Substitutions in a minibinder against a BrnT family toxin

The target is a BrnT family toxin from Bacteria candidate phyla.

Target sequence: MNIEELIWTPENEEHIAEHQVTPAEIEELFFEEGPYFRRGPGENLYHIYGCSGAGRFLFVVMIHLGRGKGYVVTARDMDKQERRLYGKRAKRSSRKEG

Starting binder sequence: QDDDPDAYEAFLLDLLAEFEYLFNQMREHYKKYGDAEIKIIFSVLLEEFDDLYEEFKKHGVPKELVKEFKKMFRDFAELILQ

This is the structural model for those sequences.
């Protein structure tokens, strides 16, 4: 999956604000930190795991609109199990110094 | 990882709840501002709703939740296509 741009509308901005998440945090996750994608139930629905620039662990649901464009459906803090699994992935990557 | 079907079913149920929340917010926006910008995004969402509905059926999601999902899908389609 290659996402080049995230599309924001008042709806999805307000939706993630209910979880105290900002578009800037999601932009950092996608384009600076590096997302971990899992396919959702449909062909264009994705579950994304990653960190904001400040190290906040986020779970994101996104719809791929085509041509590298994504529309965020919701975003929230990871639950404890999600953080543990994601943390193990991050530690494995940082141990690889070469 | 993504190998656990029980965890996948839990994700589907959680996803339905989040989708219902977003759907309600977008209905209010559409009622206030009209349909030009929303209609384009929702056309893609309608295609994904159909796939999501079929996925729920395949994984044995409770019939009451499937009924809610079908109603939400129908209401959404009526709003966009009128």
């Amino acid at each position: 999956m290659n996402i080049e741009e995230l599309i924001w509308t008042p709806e999805n901005e307000e939706h993630i604000a209910e979880h105290q998440v900002t578009p800037a945090e999601i932009e950092e996750l996608f384009f600076e930190e590096g997302p971990y994608f899992r396919r959702g139930p449909g062909e264009n629905l994705y579950h994304i795991y990653g960190c904001s620039g400040a190290g906040r662990f986020l779970f994101v649901v996104m719809i791929h609109l085509g041509r590298g464009k994504g529309y965020v459906v919701t975003a929230r803090d990871m639950d404890k199990q999600e953080r543990r699994l994601y943390g193990k992935r991050a530690k494995r990557s940082s141990r690889k110094e070469g | 990882q993504d190998d656990d079907p029980d965890a996948y079913e839990a994700f589907l149920l959680d996803l339905l709840a989040e989708f219902e929340y977003l759907f309600n917010q977008m209905r209010e926006h559409y009622k206030k501002y009209g349909d030009a910008e929303i209609k384009i995004i929702f056309s893609v969402l309608l295609e994904e709703f159909d796939d999501l509905y079929e996925e729920f059926k395949k994984h044995g999601v409770p019939k009451e939740l499937v009924k809610e999902f079908k109603k939400m899908f129908r209401d959404f389609a009526e709003l966009i296509l009128q």

All structures and outcomes here are computed predictions, and none has been tested by experiment.

The first candidate makes H29V in the binder's first helix and E55W in its second. The starting design has no reliable placement on the target, so neither old residue has known contacts. Is the pair likely to hurt the interaction?

Prediction: Yes, it likely hurts. Trading two polar side chains for hydrophobic ones leaves the placement uncertain, and no contacts explain the decline. The starting design remains the best design so far.

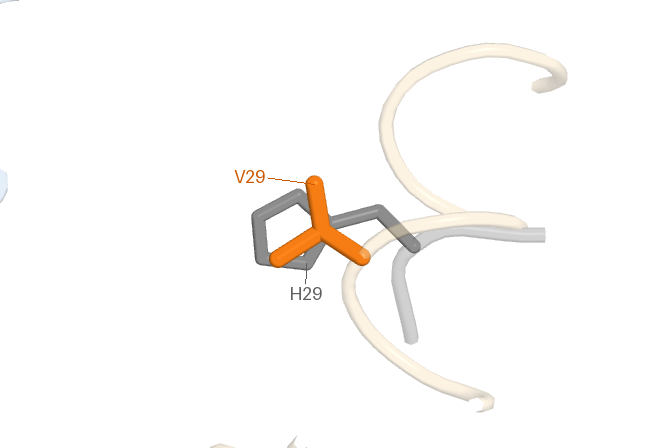
H29V with the old binder laid onto the new pose and no target residue near enough to draw; close-ups show old side chains in gray, new ones in orange and target residues in blue. Here and below, any dashes link polar atoms that lie close in one sampled model; the discussion ignores those that don't recur across predictions.

Are I41G and L45V, which shrink two second-helix binder residues with no established partners, deleterious to binding?

Prediction: Yes, they are predicted to be deleterious and are dropped. The binder still finds no definite position. Both remove hydrophobic surface, and glycine may also weaken the helix.

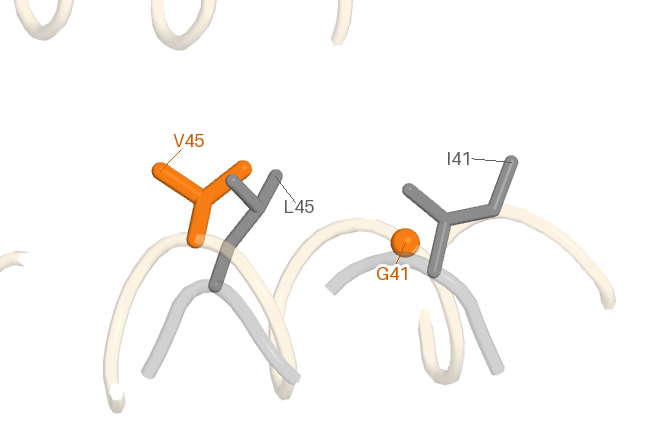
I41G and L45V, with the old binder laid onto the new pose and no target residue near enough to draw.

E18Q removes a charge from the binder's first helix, while V44L and E55D alter side-chain length in the second. None of the old residues has dependable contacts. Does this candidate bind less well than the best design so far?

Prediction: Yes, less well in the model, so it is set aside. Docking remains too uncertain to suggest a cause.

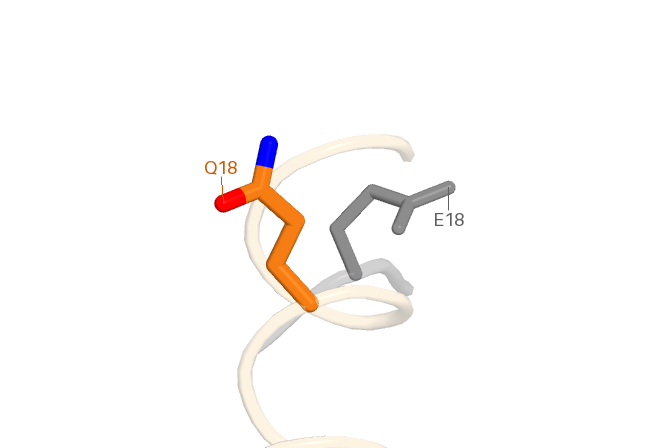
E18Q, with the old binder laid onto the new pose and no target residue near enough to draw.

F11L replaces a ring in the binder's first helix, and E48D and D51N modify two acids in the second, all without known partners. Is this a stronger binder?

Prediction: No, it is expected to be weaker and is not kept. These fairly conservative substitutions yield no trustworthy complex to interpret.

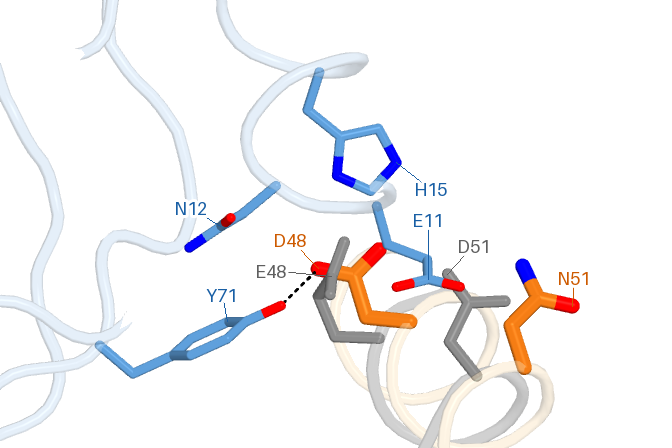
E48D and D51N, shown with target Glu11, Asn12, His15 and Tyr71.

Binder Leu22, in the first helix, and Glu55, in the second, have no assignable contacts. Do L22M and E55N tighten or loosen the modelled complex?

Prediction: They loosen it and are discarded. With the more flexible methionine and the neutral asparagine, the binder's position stays unresolved, as does the reason.

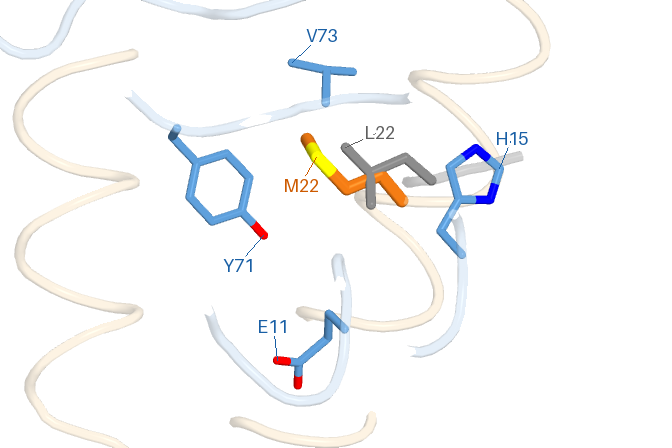
L22M, shown with target Glu11, His15, Tyr71 and Val73.

Are L45M and E55L, at two second-helix binder positions whose partners are undetermined, likely to harm the interaction?

Prediction: Yes, they probably harm it, and the starting design stands. A greasier helix face does not settle the binder on the target in this case.

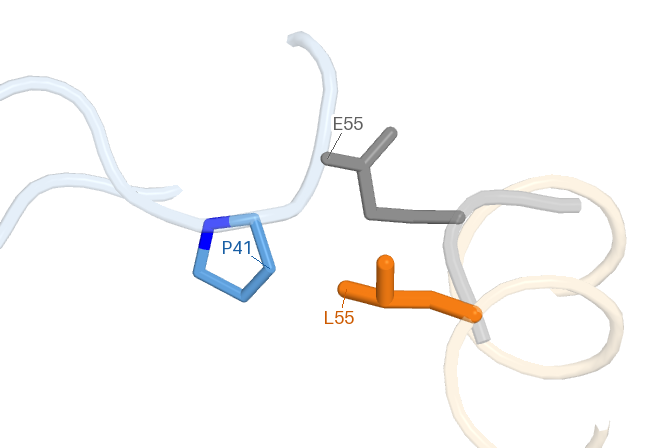
E55L, shown with target Pro41.

L22I puts a beta-branched residue in the binder's first helix, and E48L removes an acid from the second. Neither old residue has a reliable contact. Is the pair detrimental to binding?

Prediction: Yes, it is computed to be detrimental and is left behind. Again there is no credible arrangement from which to read a cause.

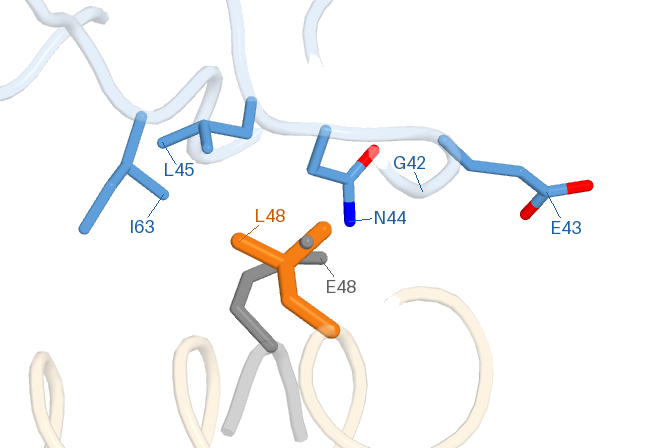
E48L, shown with target Gly42, Glu43, Asn44, Leu45 and Ile63.

H29R lengthens a side chain in the binder's first helix, and F69Y adds a hydroxyl in the third, both at positions without defined contacts. Does this candidate bind less well than the starting design?

Prediction: No, it is predicted to bind better and becomes the best design so far. The binder now takes a definite position, with Arg29 lying against target Pro10 and Glu11 and forming a salt bridge to Glu11. Binder Tyr69 has no consistent target contact. The charge pair is a plausible anchor, though the two substitutions are not tested apart.

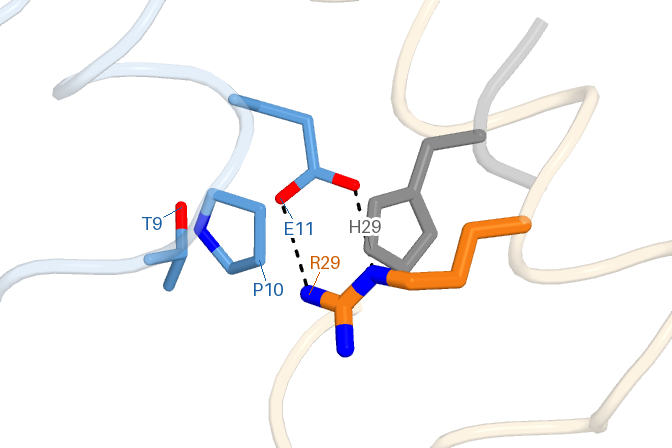
H29R, shown with target Thr9, Pro10 and Glu11.

Binder Gln25 rests against target Glu11, beside the salt bridge from binder Arg29. Do Q25R and R29Y, which move the arginine one turn along the helix, make a stronger binder?

Prediction: No, the modelled binder is much weaker, and both are rejected. Its placement becomes uncertain again. Tyrosine cannot supply the positive charge, and an arginine at 25 seems unable to compensate.

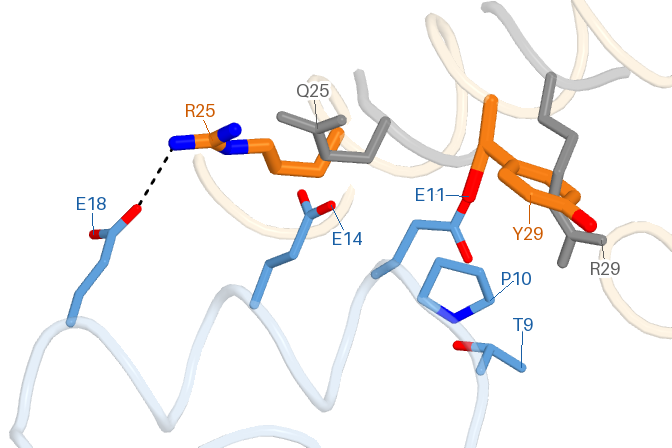
R29Y and Q25R, shown with target Thr9, Pro10, Glu11, Glu14 and Glu18.

In the binder's second helix, Ile41 meets target strand residues Leu65 and Tyr71, while Glu47 only grazes target Asn44. Do I41Y and E47K tighten or loosen the computed complex?

Prediction: They loosen it greatly and are not retained. No reliable docking survives. Tyrosine may be too bulky for the space isoleucine fills, although the charge reversal could also contribute.

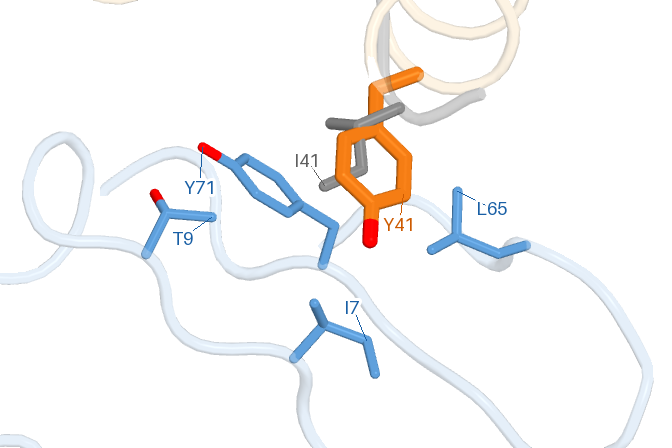
I41Y, shown with target Ile7, Thr9, Leu65 and Tyr71.

In the binder's first helix, Phe11 lies against target His47 and Phe59, and Glu18 hydrogen-bonds to target His15 and touches Thr74. Are F11Y and E18D likely to hurt the interaction?

Prediction: No, they should help a great deal, and both are carried forward. Binder Tyr11 hydrogen-bonds to target His47 and touches Pro41 in place of Phe59. Binder Asp18 keeps the old contacts and adds target Val73. Elsewhere, binder Leu15, Arg29 and Asp51 lose their packing against target Val61, Glu11 and Gly42, respectively. The new hydrogen bond and a closer fit of the shorter acid may both contribute.

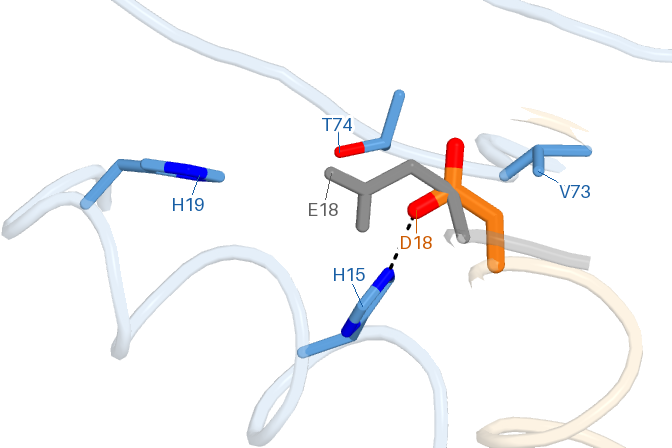
E18D, shown with target His15, His19, Val73 and Thr74.

Binder Glu48 hydrogen-bonds to the backbone of target Asn44 and Leu45 and lies against both and Ile63. Binder Asp51 sits near the like charge of target Glu43. Are E48K and D51E deleterious to binding?

Prediction: Yes, severely so in the model, and neither is adopted. The binder loses its defined position. Lysine cannot accept hydrogen bonds from backbone amides as a carboxylate can, which is a likely cause, and Glu51 retains a charge that could repel target Glu43.

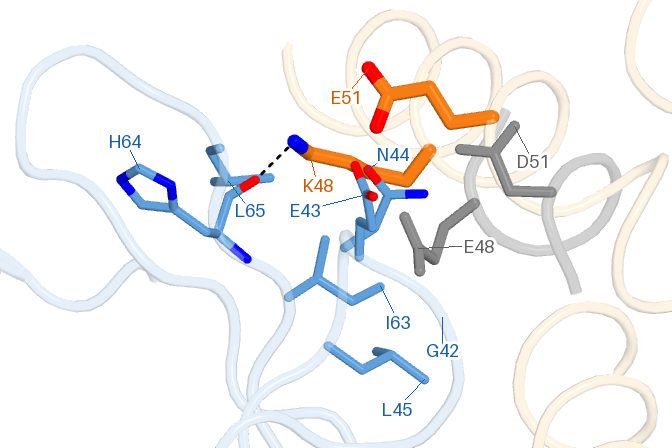
E48K and D51E, shown with target Gly42, Glu43, Asn44, Leu45, Ile63, His64 and Leu65.

In the binder's first helix, Tyr8 just brushes target Pro41, and Met26 nestles against target Glu11 and Tyr71. With Y8F and M26R, does the candidate bind less well than the best design so far?

Prediction: Yes, it is expected to bind far less well and is dropped, with no dependable placement left. Although target Glu11 is nearby, arginine may fit poorly where methionine covers an aromatic ring. The lost hydroxyl at 8 is not separately tested.

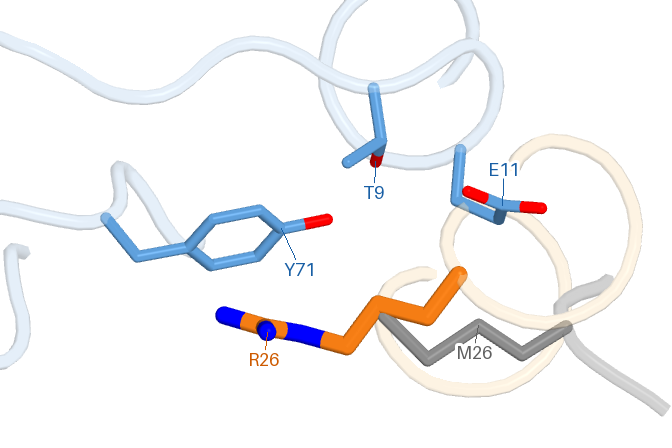
M26R, with the variant laid onto the earlier design's pose, shown with target Thr9, Glu11 and Tyr71.

Asp6, Glu9 and Asn24, all in the binder's first helix, make no persistent contact with the target. Do D6E, E9G and N24S give a stronger binder?

Prediction: Yes, it is predicted to be stronger and becomes the best design so far. The new residues make no lasting target contact either, so the interface does not explain the gain.

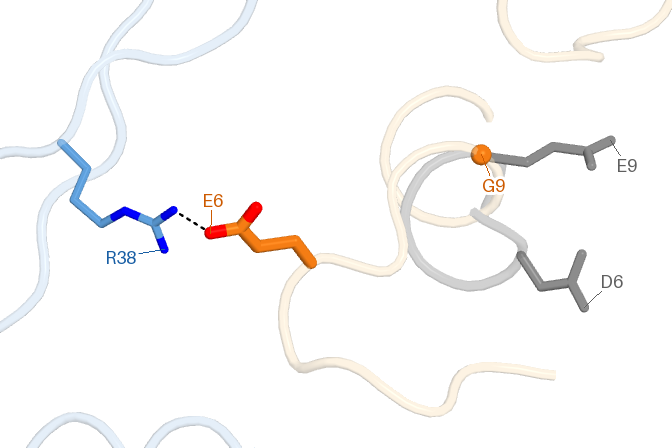
D6E and E9G, with the old binder laid onto the new pose, shown with target Arg38.

Binder Tyr21 leans on target helix residues His15 and Glu18, and binder Val44 touches target Leu65. In the model, do Y21E and V44I tighten or loosen the complex?

Prediction: They loosen it and are not kept. Binder Glu21 touches and hydrogen-bonds to target His15 but brings a negative charge close to target Glu18, while binder Ile44 still meets Leu65. Binder Asp18 loses target Val73, and binder Asp51 moves clear of target Glu43. Replacing a ring with an acid beside another acid probably outweighs the new hydrogen bond.

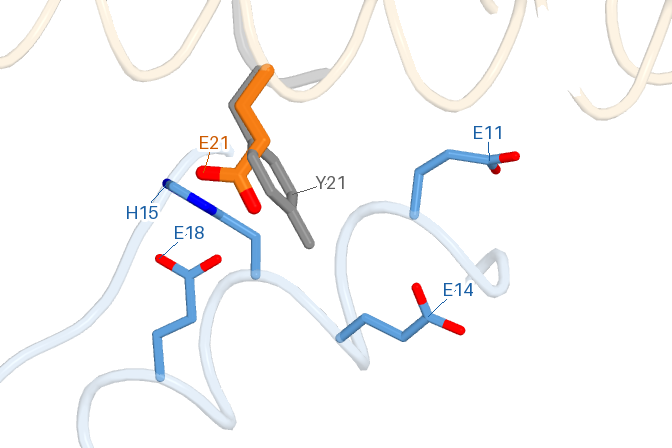
Y21E, shown with target Glu11, Glu14, His15 and Glu18.

Binder Leu15 contacts target Leu45. Binder Asp18 hydrogen-bonds to target His15 and touches Val73 and Thr74, and binder Asp51 is near target Glu43. Are L15K, D18N and D51E likely to hurt the interaction?

Prediction: Yes, they likely hurt it badly, and all are discarded. The model can no longer place the binder with any certainty. A charged lysine on a hydrophobic contact is the natural suspect, but the other substitutions may share the cost.

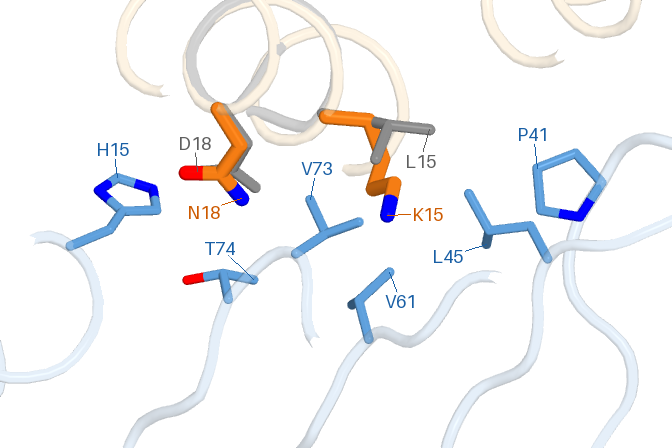
D18N and L15K, with the variant laid onto the earlier design's pose, shown with target His15, Pro41, Leu45, Val61, Val73 and Thr74.

Binder Asp18 still has its contacts with target His15, Val73 and Thr74, while Asp75, in the binder's third helix, has no regular target partner. Are D18S and D75N deleterious to binding?

Prediction: No, they are computed to be advantageous, and both are kept. Binder Ser18 hydrogen-bonds to and rests against target His15, giving up Val73 and Thr74. Binder Asn75 has no steady partner. Binder Tyr11 regains target Phe59, and binder Tyr21 shifts from target Glu18 to Glu14. Position 18 apparently needs no charge, and a smaller side chain may let the helix settle more closely, though D75N could also matter.

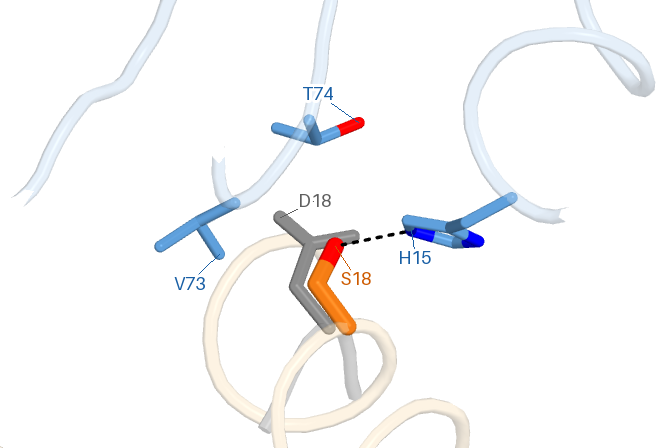
D18S, shown with target His15, Val73 and Thr74.

This last candidate is the best overall, with a confidently modelled interface and far better predicted binding than the start. It carries D6E, E9G, F11Y, E18S, N24S, H29R, F69Y and D75N.

Final binder sequence: QDDDPEAYGAYLLDLLASFEYLFSQMRERYKKYGDAEIKIIFSVLLEEFDDLYEEFKKHGVPKELVKEYKKMFRNFAELILQ

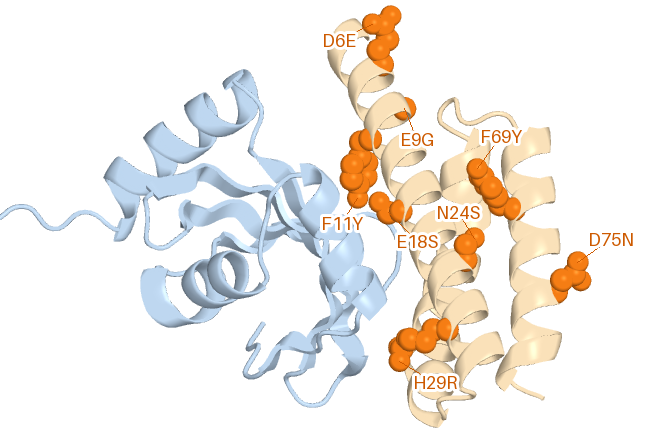
The whole final complex, with the target in pale blue, the binder in pale orange and side chains that differ from the start as orange spheres.

The predictions favor a binder that lays two helices across the target, with a hydrophobic center and well-placed polar groups. In the center, binder Leu15, Phe19, Leu22, Met26, Ile41, Val44 and Leu45 cover target strand residues Leu45, Ile63, Leu65, Tyr71 and Val73. Binder Leu52 and Glu55 rest on target Pro41.

Around this center, the model favors arginine at binder position 29 to pair with target Glu11, supported by Gln25, and tyrosine at 11 to hydrogen-bond to target His47. It also favors a small hydrogen-bonding residue at 18 for target His15, an aromatic ring at 21 against the target helix, and glutamate at 48 for the backbone of target Asn44 and Leu45.

The predictions argue against positive charges at binder positions 15, 26 and 48, a bulky ring at 41, an acid at 21 and the loss of Arg29. Every substitution is tested alongside others, so these position-by-position preferences remain inferences.